# A helical minibinder against a putative ester cyclase

A phenylalanine sits on a stretch of β-sheet in a putative ester cyclase from Actinomycetes, amid valines and charged side chains. This surface is the site for a 70-residue minibinder.

Target sequence: MSDAVKLWDAVWNAVEADRLDDLDDLFADDVTFRTSSAEGVGRDYAKGVLTRHRQSYPDLNREVVEMVEAGDGRSLVVELFFNGTHKGALRHPNGDTIEPTDRSLRWRAFDKITVSDGRITSWCAMFDRLALLQQLS

Starting binder: SLEDYEGMTEEEFAKEMFRAFKKQDPDSTQTYEEFVEKLSRMPARYTDIERELFMMLLVEVFGPALEEDS

Structure prediction before any mutation:
């Protein structure tokens, strides 16, 4: 198992188990952290985004579809599904707040990470926001 | 960038990604057939946005190795 796979698994294991302090050592200090809805730098930014994600979906769980290793194990692209119940407010691209709907959601996502010195230096987590929002209507 | 890959067929794209993979890990025993199966879901199961996102991420991890040849 490559370092990238181990670190990627550790992030989502921490989020799914609500052990968010376990994230503290997984990211580089200056990690670049990007999602479909947010972009920032630093461990605190990464942890903040993942914490809010957990709050929106307290029962979040993932199903891995495929992993593509790159950079001789230093990079990874993952295709997966997330499942979760919509329990926290979300932000619509138009700026509106979407209040919890209690709907059960399942959506495809793609994660990319790069690792160095036992830590994630780049994180990108992408999904089709329109497709997800259509499930909430 | 993803723009450098516009106009490719899916097979052409997969071949380029595999070429980069072998350059990055020349000792790998992964065959093209095994590699391309990881990409085979792209046209049949994804929304257009999902396809573009997956391609974008693959270009990000593999593209630099291909640029070293030019």
């Amino acid at each position: 198992m490559s370092d990238a796979v181990k670190l990627w698994d550790a992030v989502w294991n921490a989020v799914e188990a609500d052990r968010l302090d376990d994230l503290d050592d997984l990211f580089a200090d200056d990690v670049t952290f990007r999602t479909s809805s947010a972009e920032g730098v630093g461990r605190d930014y990464a942890k903040g985004v993942l914490t809010r994600h957990r709050q929106s979906y307290p029962d979040l769980n993932r199903e891995v579809v495929e992993m593509v290793e790159a950079g001789d194990g230093r990079s990874l692209v993952v295709e997966l599904f997330f499942n979760g119940t919509h329990k926290g407010a979300l932000r619509h691209p138009n700026g509106d707040t979407i209040e919890p709907t209690d709907r059960s959601l399942r959506w495809r996502a793609f994660d990319k990470i790069t690792v160095s010195d036992g830590r994630i230096t780049s994180w990108c987590a992408m999904f089709d926001r329109l497709a997800l929002l259509q499930q909430l209507s | 960038s993803l723009e450098d890959y516009e106009g490719m067929t899916e097979e052409e794209f997969a071949k380029e990604m595999f070429r980069a993979f072998k350059k990055q890990d020349p000792d790998s025993t992964q065959t093209y057939e095994e590699f391309v199966e990881k990409l085979s879901r792209m046209p049949a199961r994804y929304t257009d946005i999902e396809r573009e996102l997956f391609m974008m991420l693959l270009v990000e991890v593999f593209g630099p190795a291909l640029e070293e040849d030019s």

The structures and binding effects here are all computed, not measured, and may be mistaken. Each variant is compared with the working design, the best so far, and its swaps carry forward only where stated. Swapped residues are always the binder's, and their contact partners the target's.

## Gln24→Thr/Val61→Ser/Phe62→Met

Gln24 hydrogen-bonds to the target's Gly71 backbone, while Val61 and Phe62, on the third helix, cover Ala70 and nearby valines. The change is predicted to hurt binding badly. No reliable pose emerges, perhaps because the nonpolar cover shrinks.

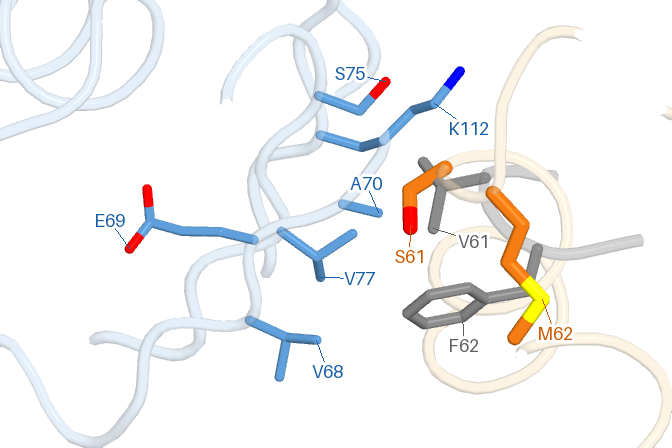
Val61→Ser and Phe62→Met near Val68, Ala70 and Val77, with old side chains gray, new ones orange and target residues blue. Each close-up shows one of several predicted models, with close polar atoms joined by dashes; the text follows the consensus of the predictions, so the two can differ.

## Asp25→Asn/Met42→Gln/Tyr46→Leu

Asp25 lies near the target's like-charged Asp72, and Met42 has no steady partner. Tyr46 hydrogen-bonds to Glu79 and rests against Arg108 and Phe110. These swaps presumably make the binder inferior to the working design. Asn25 bonds to the Asp72 backbone, but Leu46 keeps only Arg108, and binder Thr47 loses its bond to Asp128. The losses seem to outweigh the relieved repulsion.

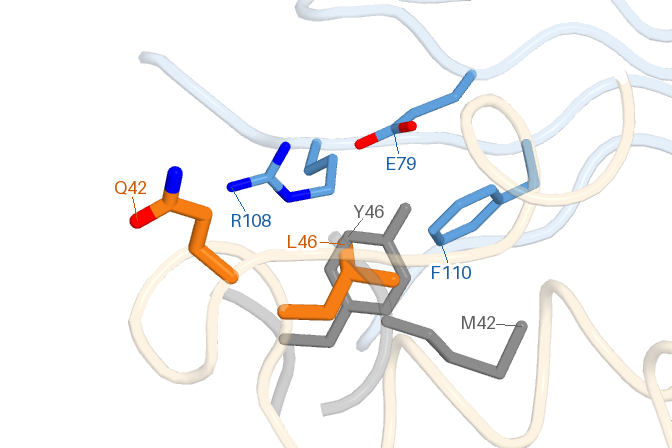
Tyr46→Leu and Met42→Gln, with target Glu79, Arg108 and Phe110.

## Gln24→Glu/Leu57→Glu/Phe62→Pro

Gln24 meets target Gly71, Leu57 nestles among Val77, Phe110, Lys112 and Cys124, and Phe62 covers Val68 and Ala70. Against the working design, this variant loses heavily on predicted affinity. Its placement is uncertain; burying a carboxylate and putting proline in a helix are both plausible costs.

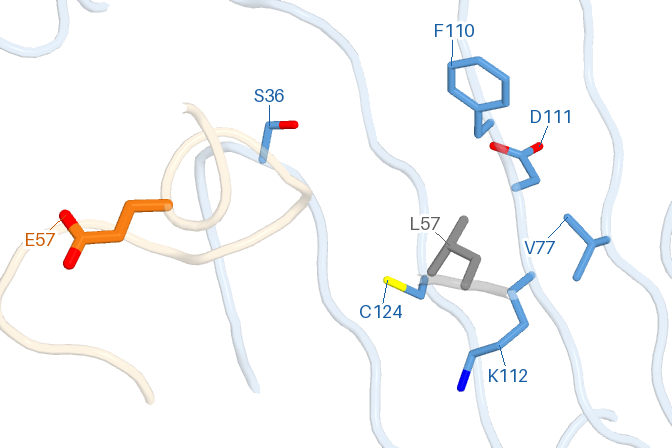
Leu57→Glu laid onto the earlier pose, near Val77, Phe110 and Cys124.

## Lys38→Phe/Ile49→Thr/Leu53→Gln

Lys38 lies along target Glu66 and Val68, Ile49 against Asp128, and Leu53 against Met126 and Phe127. The change is expected to hurt binding greatly. No dependable complex is modelled, and the three effects cannot be separated.

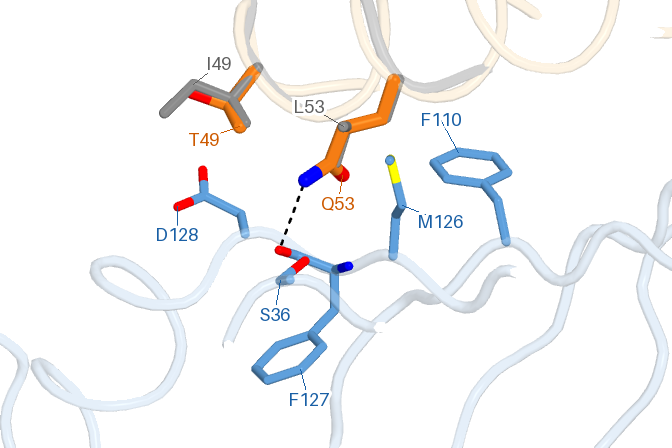
Leu53→Gln and Ile49→Thr beside Met126, Phe127 and Asp128.

## Phe21→Leu/Leu53→Ile/Val61→Pro

Phe21 grazes target Glu69, Leu53 meets Met126 and Phe127, and Val61 touches Ala70, Ser75, Val77 and Lys112. The resulting binder is presumably far inferior, and it finds no settled position. Proline, lacking a backbone NH, may distort the third helix.

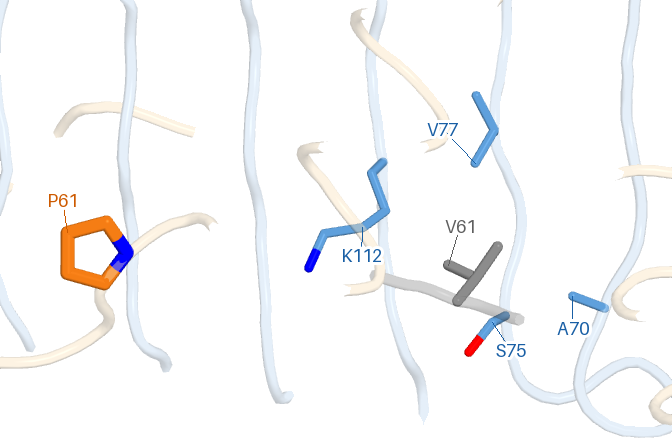
Val61→Pro laid onto the earlier pose, near Ala70, Ser75 and Val77.

## Tyr46→Asn/Phe54→Met/Met56→Asp

Tyr46 and Phe54 both contact the target's Phe110, and Met56 leans on Met126. The variant loses by a wide margin on computed affinity. Its docking is unresolved, plausibly because two rings vanish and a charge faces methionine.

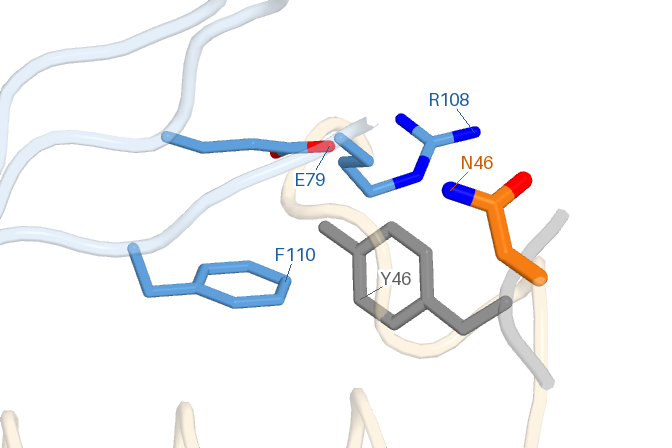
Tyr46→Asn laid onto the earlier pose, near Glu79, Arg108 and Phe110.

## Arg41→Leu/Tyr46→Asn/Leu57→Ala

Arg41 forms a salt bridge with target Glu66, while Tyr46 and Leu57 flank Phe110. The change is predicted to hurt binding severely, leaving no convincing pose. Leucine cannot pair with an acid, and alanine probably leaves a hollow.

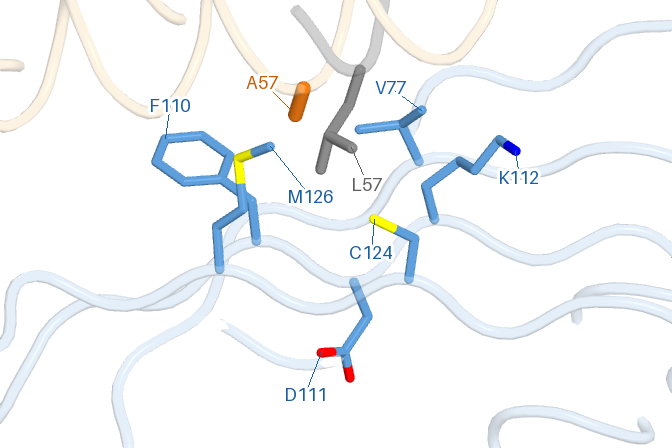
Leu57→Ala beside Val77, Phe110 and Cys124.

## Gln24→Arg/Lys38→Leu/Leu53→Phe

Gln24 bonds to target Gly71, Lys38 borders Glu66 and Val68, and Leu53 adjoins Met126 and Phe127. These swaps presumably yield a much inferior binder. Its orientation is unclear, though a ring at 53 may crowd the site.

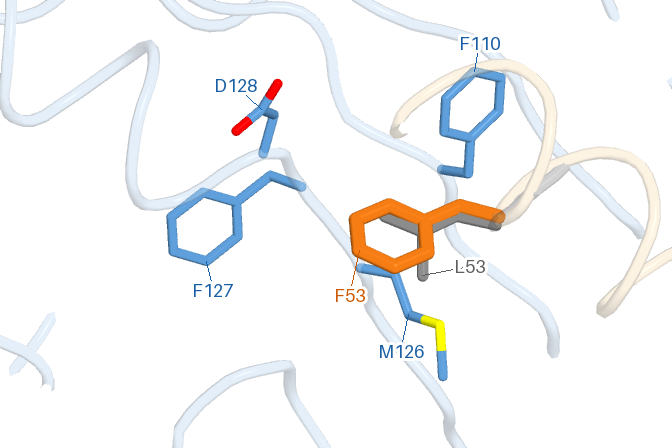
Leu53→Phe beside Phe110, Met126 and Phe127.

## Leu58→Gln/Glu60→Arg/Val61→Tyr

Leu58 covers target Val68 and Val77, Glu60 pairs with Arg34 and Lys112, and Val61 fits beside Ala70. The variant loses heavily on modelled affinity and cannot be placed reliably. Arg60 would face positive charges, and Tyr61 may be too bulky.

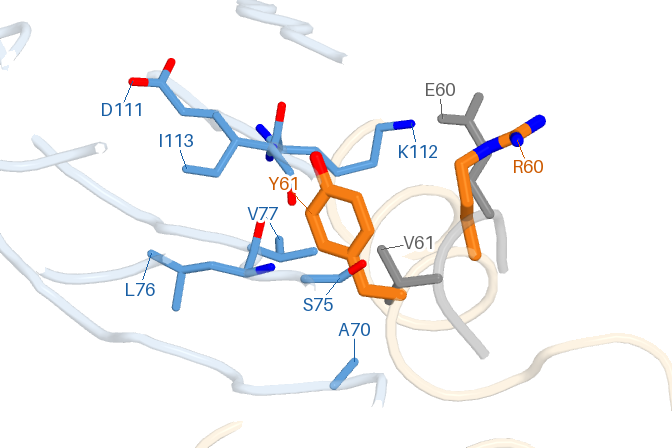
Val61→Tyr and Glu60→Arg laid onto the earlier pose, near Ala70, Ser75 and Lys112.

## Ile49→Lys/Met56→Trp/Glu60→Gln

Ile49 touches target Asp128, Met56 touches Met126, and Glu60 bridges Arg34 and Lys112. The change is expected to hurt binding sharply. No clear arrangement appears; neutral glutamine forfeits the salt bridges, which may contribute.

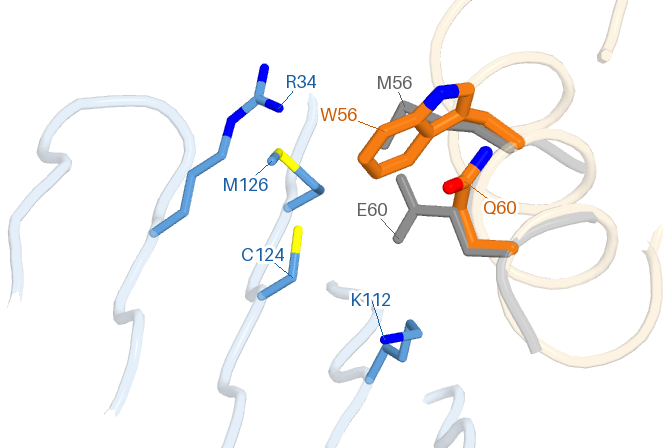
Met56→Trp and Glu60→Gln near Arg34, Lys112 and Met126.

## Gln24→Lys/Asp25→Lys/Glu50→Leu

Gln24 and Asp25 face the target's Gly71–Asp72 loop, while Glu50 pairs with Arg108 and touches Phe110. The binder presumably becomes far inferior, with no trustworthy pose. Any attraction of the lysines to Asp72 seems unable to offset the lost polar bonds.

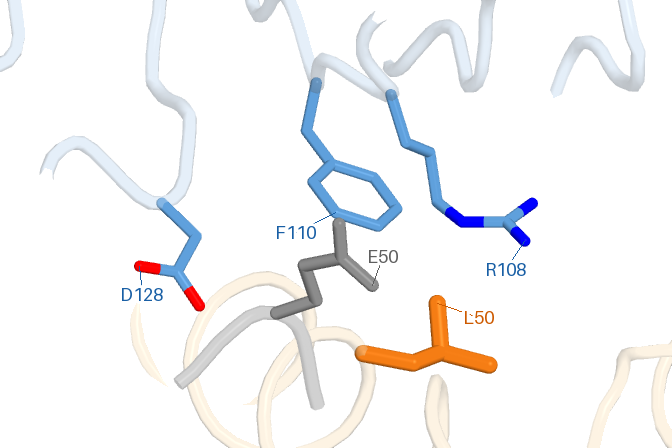
Glu50→Leu laid onto the earlier pose, near Arg108 and Phe110.

## Asp25→Asn/Ser40→Met/Tyr46→Leu

Asp25 neighbors target Asp72, Ser40 has no lasting contact, and Tyr46 bonds to Glu79. The variant loses substantially on predicted affinity. Asn25 again bonds to Asp72, and binder Arg45 pairs with Glu79. Leu46 keeps Arg108 and Phe110 but cannot hydrogen-bond, Thr47 releases Asp128, and Val61 leaves Ala70. Met40 has no steady partner, so contacts do not readily explain the steeper fall than with the earlier Asn25/Leu46 variant.

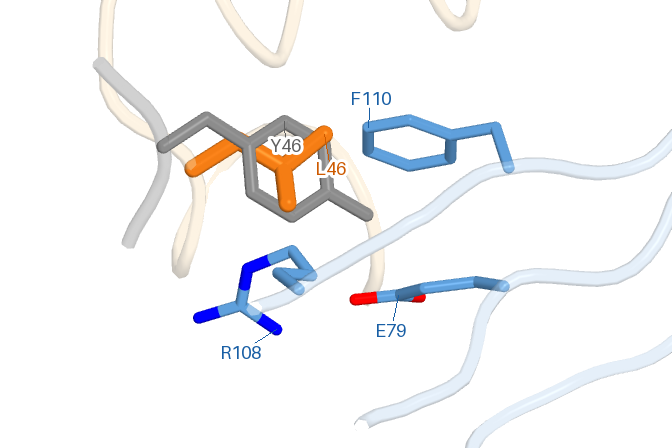
Tyr46→Leu beside Glu79, Arg108 and Phe110.

## Met42→Gln/Leu53→Gln/Met55→Lys

Neither methionine touches the target steadily, and Leu53 rests on Met126 and Phe127. The change is predicted to help binding, and all three swaps enter the working design.

Gln53 keeps both partners, adds Phe110 and hydrogen-bonds to the Phe127 backbone, while Gln42 and Lys55 make no lasting contact. Binder Glu50 also reaches Asp128, and Leu57 reaches Met126. Glutamine may suit this spot because its stem packs while its amide finds a backbone partner. It is not tested alone, however, and it also appears in the much poorer variant carrying Phe38 and Thr49.

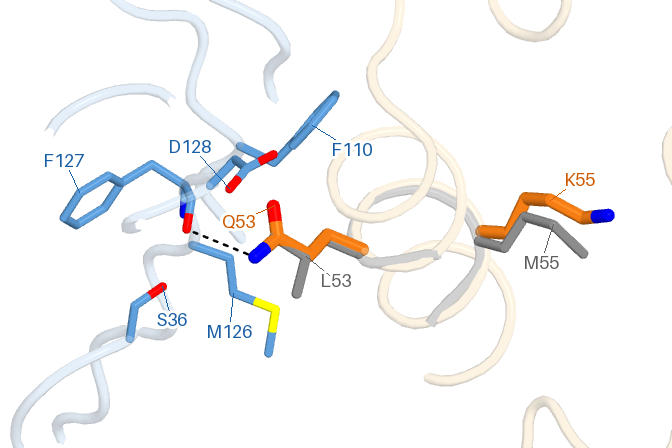
Leu53→Gln and Met55→Lys, with target Phe110, Met126 and Phe127.

## Gln24→Glu/Phe35→His/Thr47→Phe

Gln24 bonds to target Gly71, Phe35 brushes Val68, and Thr47 bonds to Asp128. These swaps presumably make the binder far inferior to the new working design. The pose is doubtful; Glu24 would bring another acid near Asp72, and Phe47 has no hydroxyl to offer.

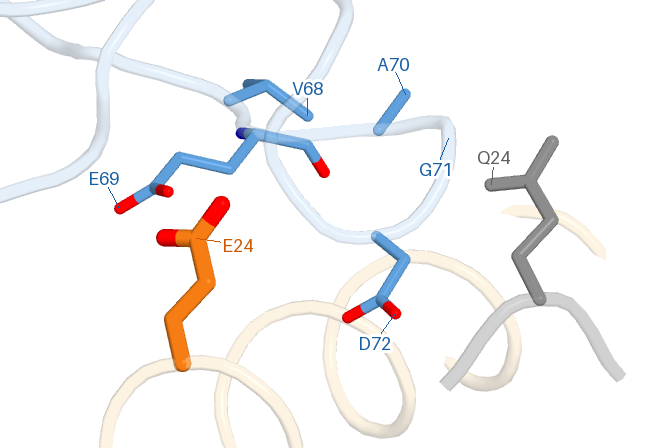
Gln24→Glu laid onto the earlier pose, near Gly71 and Asp72.

## Tyr46→Leu/Leu57→Phe/Val61→Phe

Tyr46 bonds to target Glu79, while Leu57 and Val61 share Val77 and Lys112. The variant loses badly on computed affinity, without a credible docking. Two added rings may overfill the space between helix and sheet.

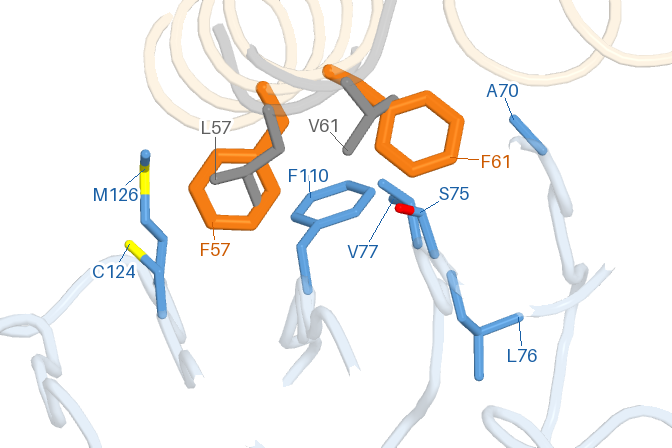
Leu57→Phe and Val61→Phe near Ala70, Val77 and Phe110.

## Leu39→His/Arg41→Val/Glu50→Asp

Leu39 touches target Val68, Arg41 pairs with Glu66, and Glu50 with Arg108. The change is expected to hurt binding greatly, and the complex stays undefined. Valine removes one salt bridge, and aspartate may be too short for the other.

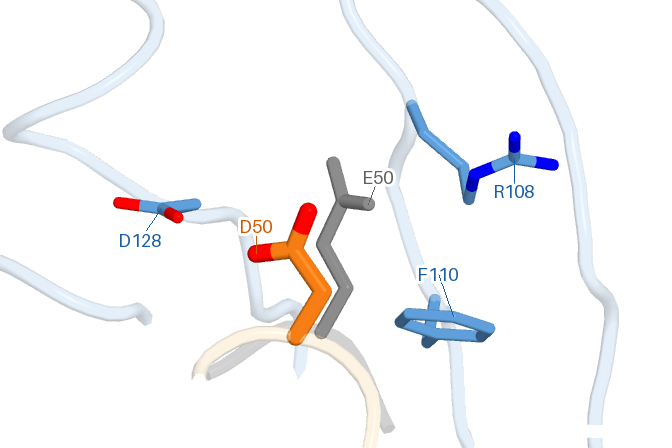
Glu50→Asp laid onto the earlier pose, near Arg108 and Phe110.

## Gln24→His/Lys38→Arg/Arg45→Lys

Gln24 bonds to target Gly71, Lys38 lies against Glu66, and Arg45 bonds through its backbone to Arg108. The binder presumably ends up far inferior. No firm pose is found, and the old contacts do not explain why such mild swaps cost so much.

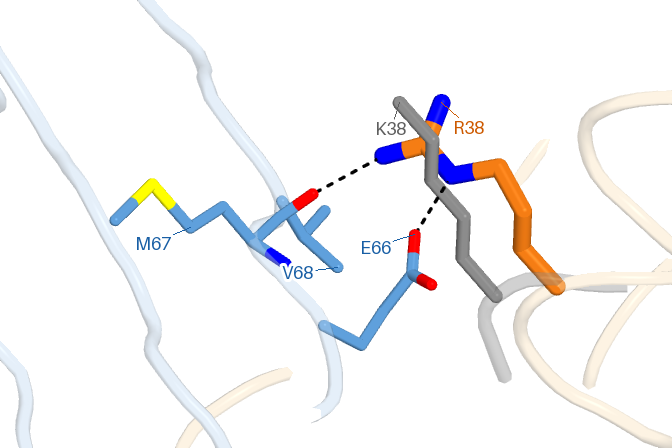
Lys38→Arg beside Glu66, Met67 and Val68.

## Phe21→Tyr/Pro43→Met/Glu52→His

Phe21 only skims target Glu69, and Pro43 and Glu52 have no steady partners. Against the working design, the variant wins decisively on predicted affinity, and its swaps are kept.

Tyr21 settles against Ala70 and Gly71, while Met43 and His52 stay free of lasting contact. Binder Asp25 moves from Asp72 to Gly71, and Lys38 gains a salt bridge to Glu66 and a bond to the Met67 backbone. Arg45 and Thr47 lose their bonds to Arg108 and Asp128. Better seating on the loop may explain the gain, though replacing proline could also relax the second helix.

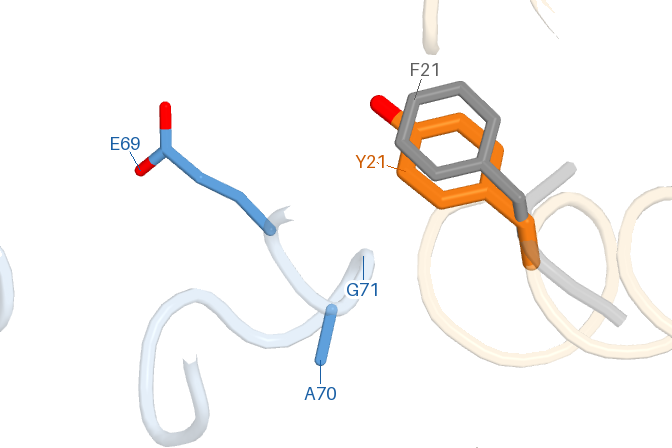
Phe21→Tyr beside Glu69, Ala70 and Gly71.

## What the target wants

This last variant is the best overall, with a confidently modelled interface and far better predicted binding than the start. It carries Tyr21, Gln42, Met43, His52, Gln53 and Lys55.

Final binder: SLEDYEGMTEEEFAKEMFRAYKKQDPDSTQTYEEFVEKLSRQMARYTDIERHQFKMLLVEVFGPALEEDS

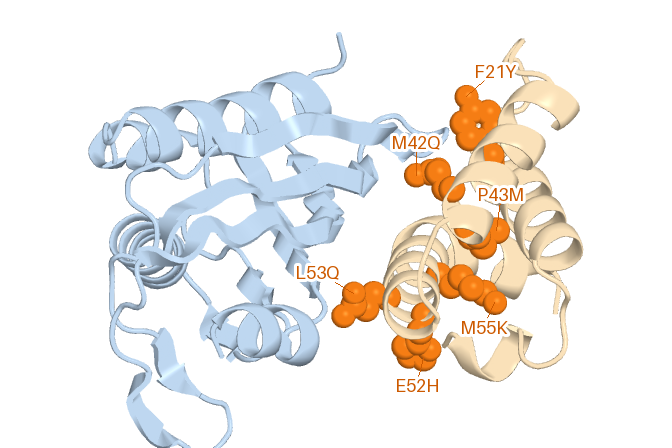
The final complex, target pale blue and binder pale orange, with side chains that differ from the start as orange spheres.

The predictions favor a nonpolar face on the binder's third helix: Phe54, Met56, Leu57, Leu58, Val61 and Phe62, covering target Val68, Ala70, Val77, Phe110 and Met126. Around it they favor matched charges, with binder Glu50 at Arg108, Glu60 at Arg34 and Lys112, and Lys38 at Glu66.

They also favor side chains that both pack and hydrogen-bond: binder Tyr46 and Gln42 at Glu79, Gln53 at the Phe127 backbone, and Gln24 at Gly71, where Tyr21 adds cover.

The swaps to avoid appear to be proline in the third helix, polar, tiny or bulky replacements at 57 and 61, and loss of Gln24, Tyr46 or either interface glutamate. Because swaps always come in threes, each preference remains an inference.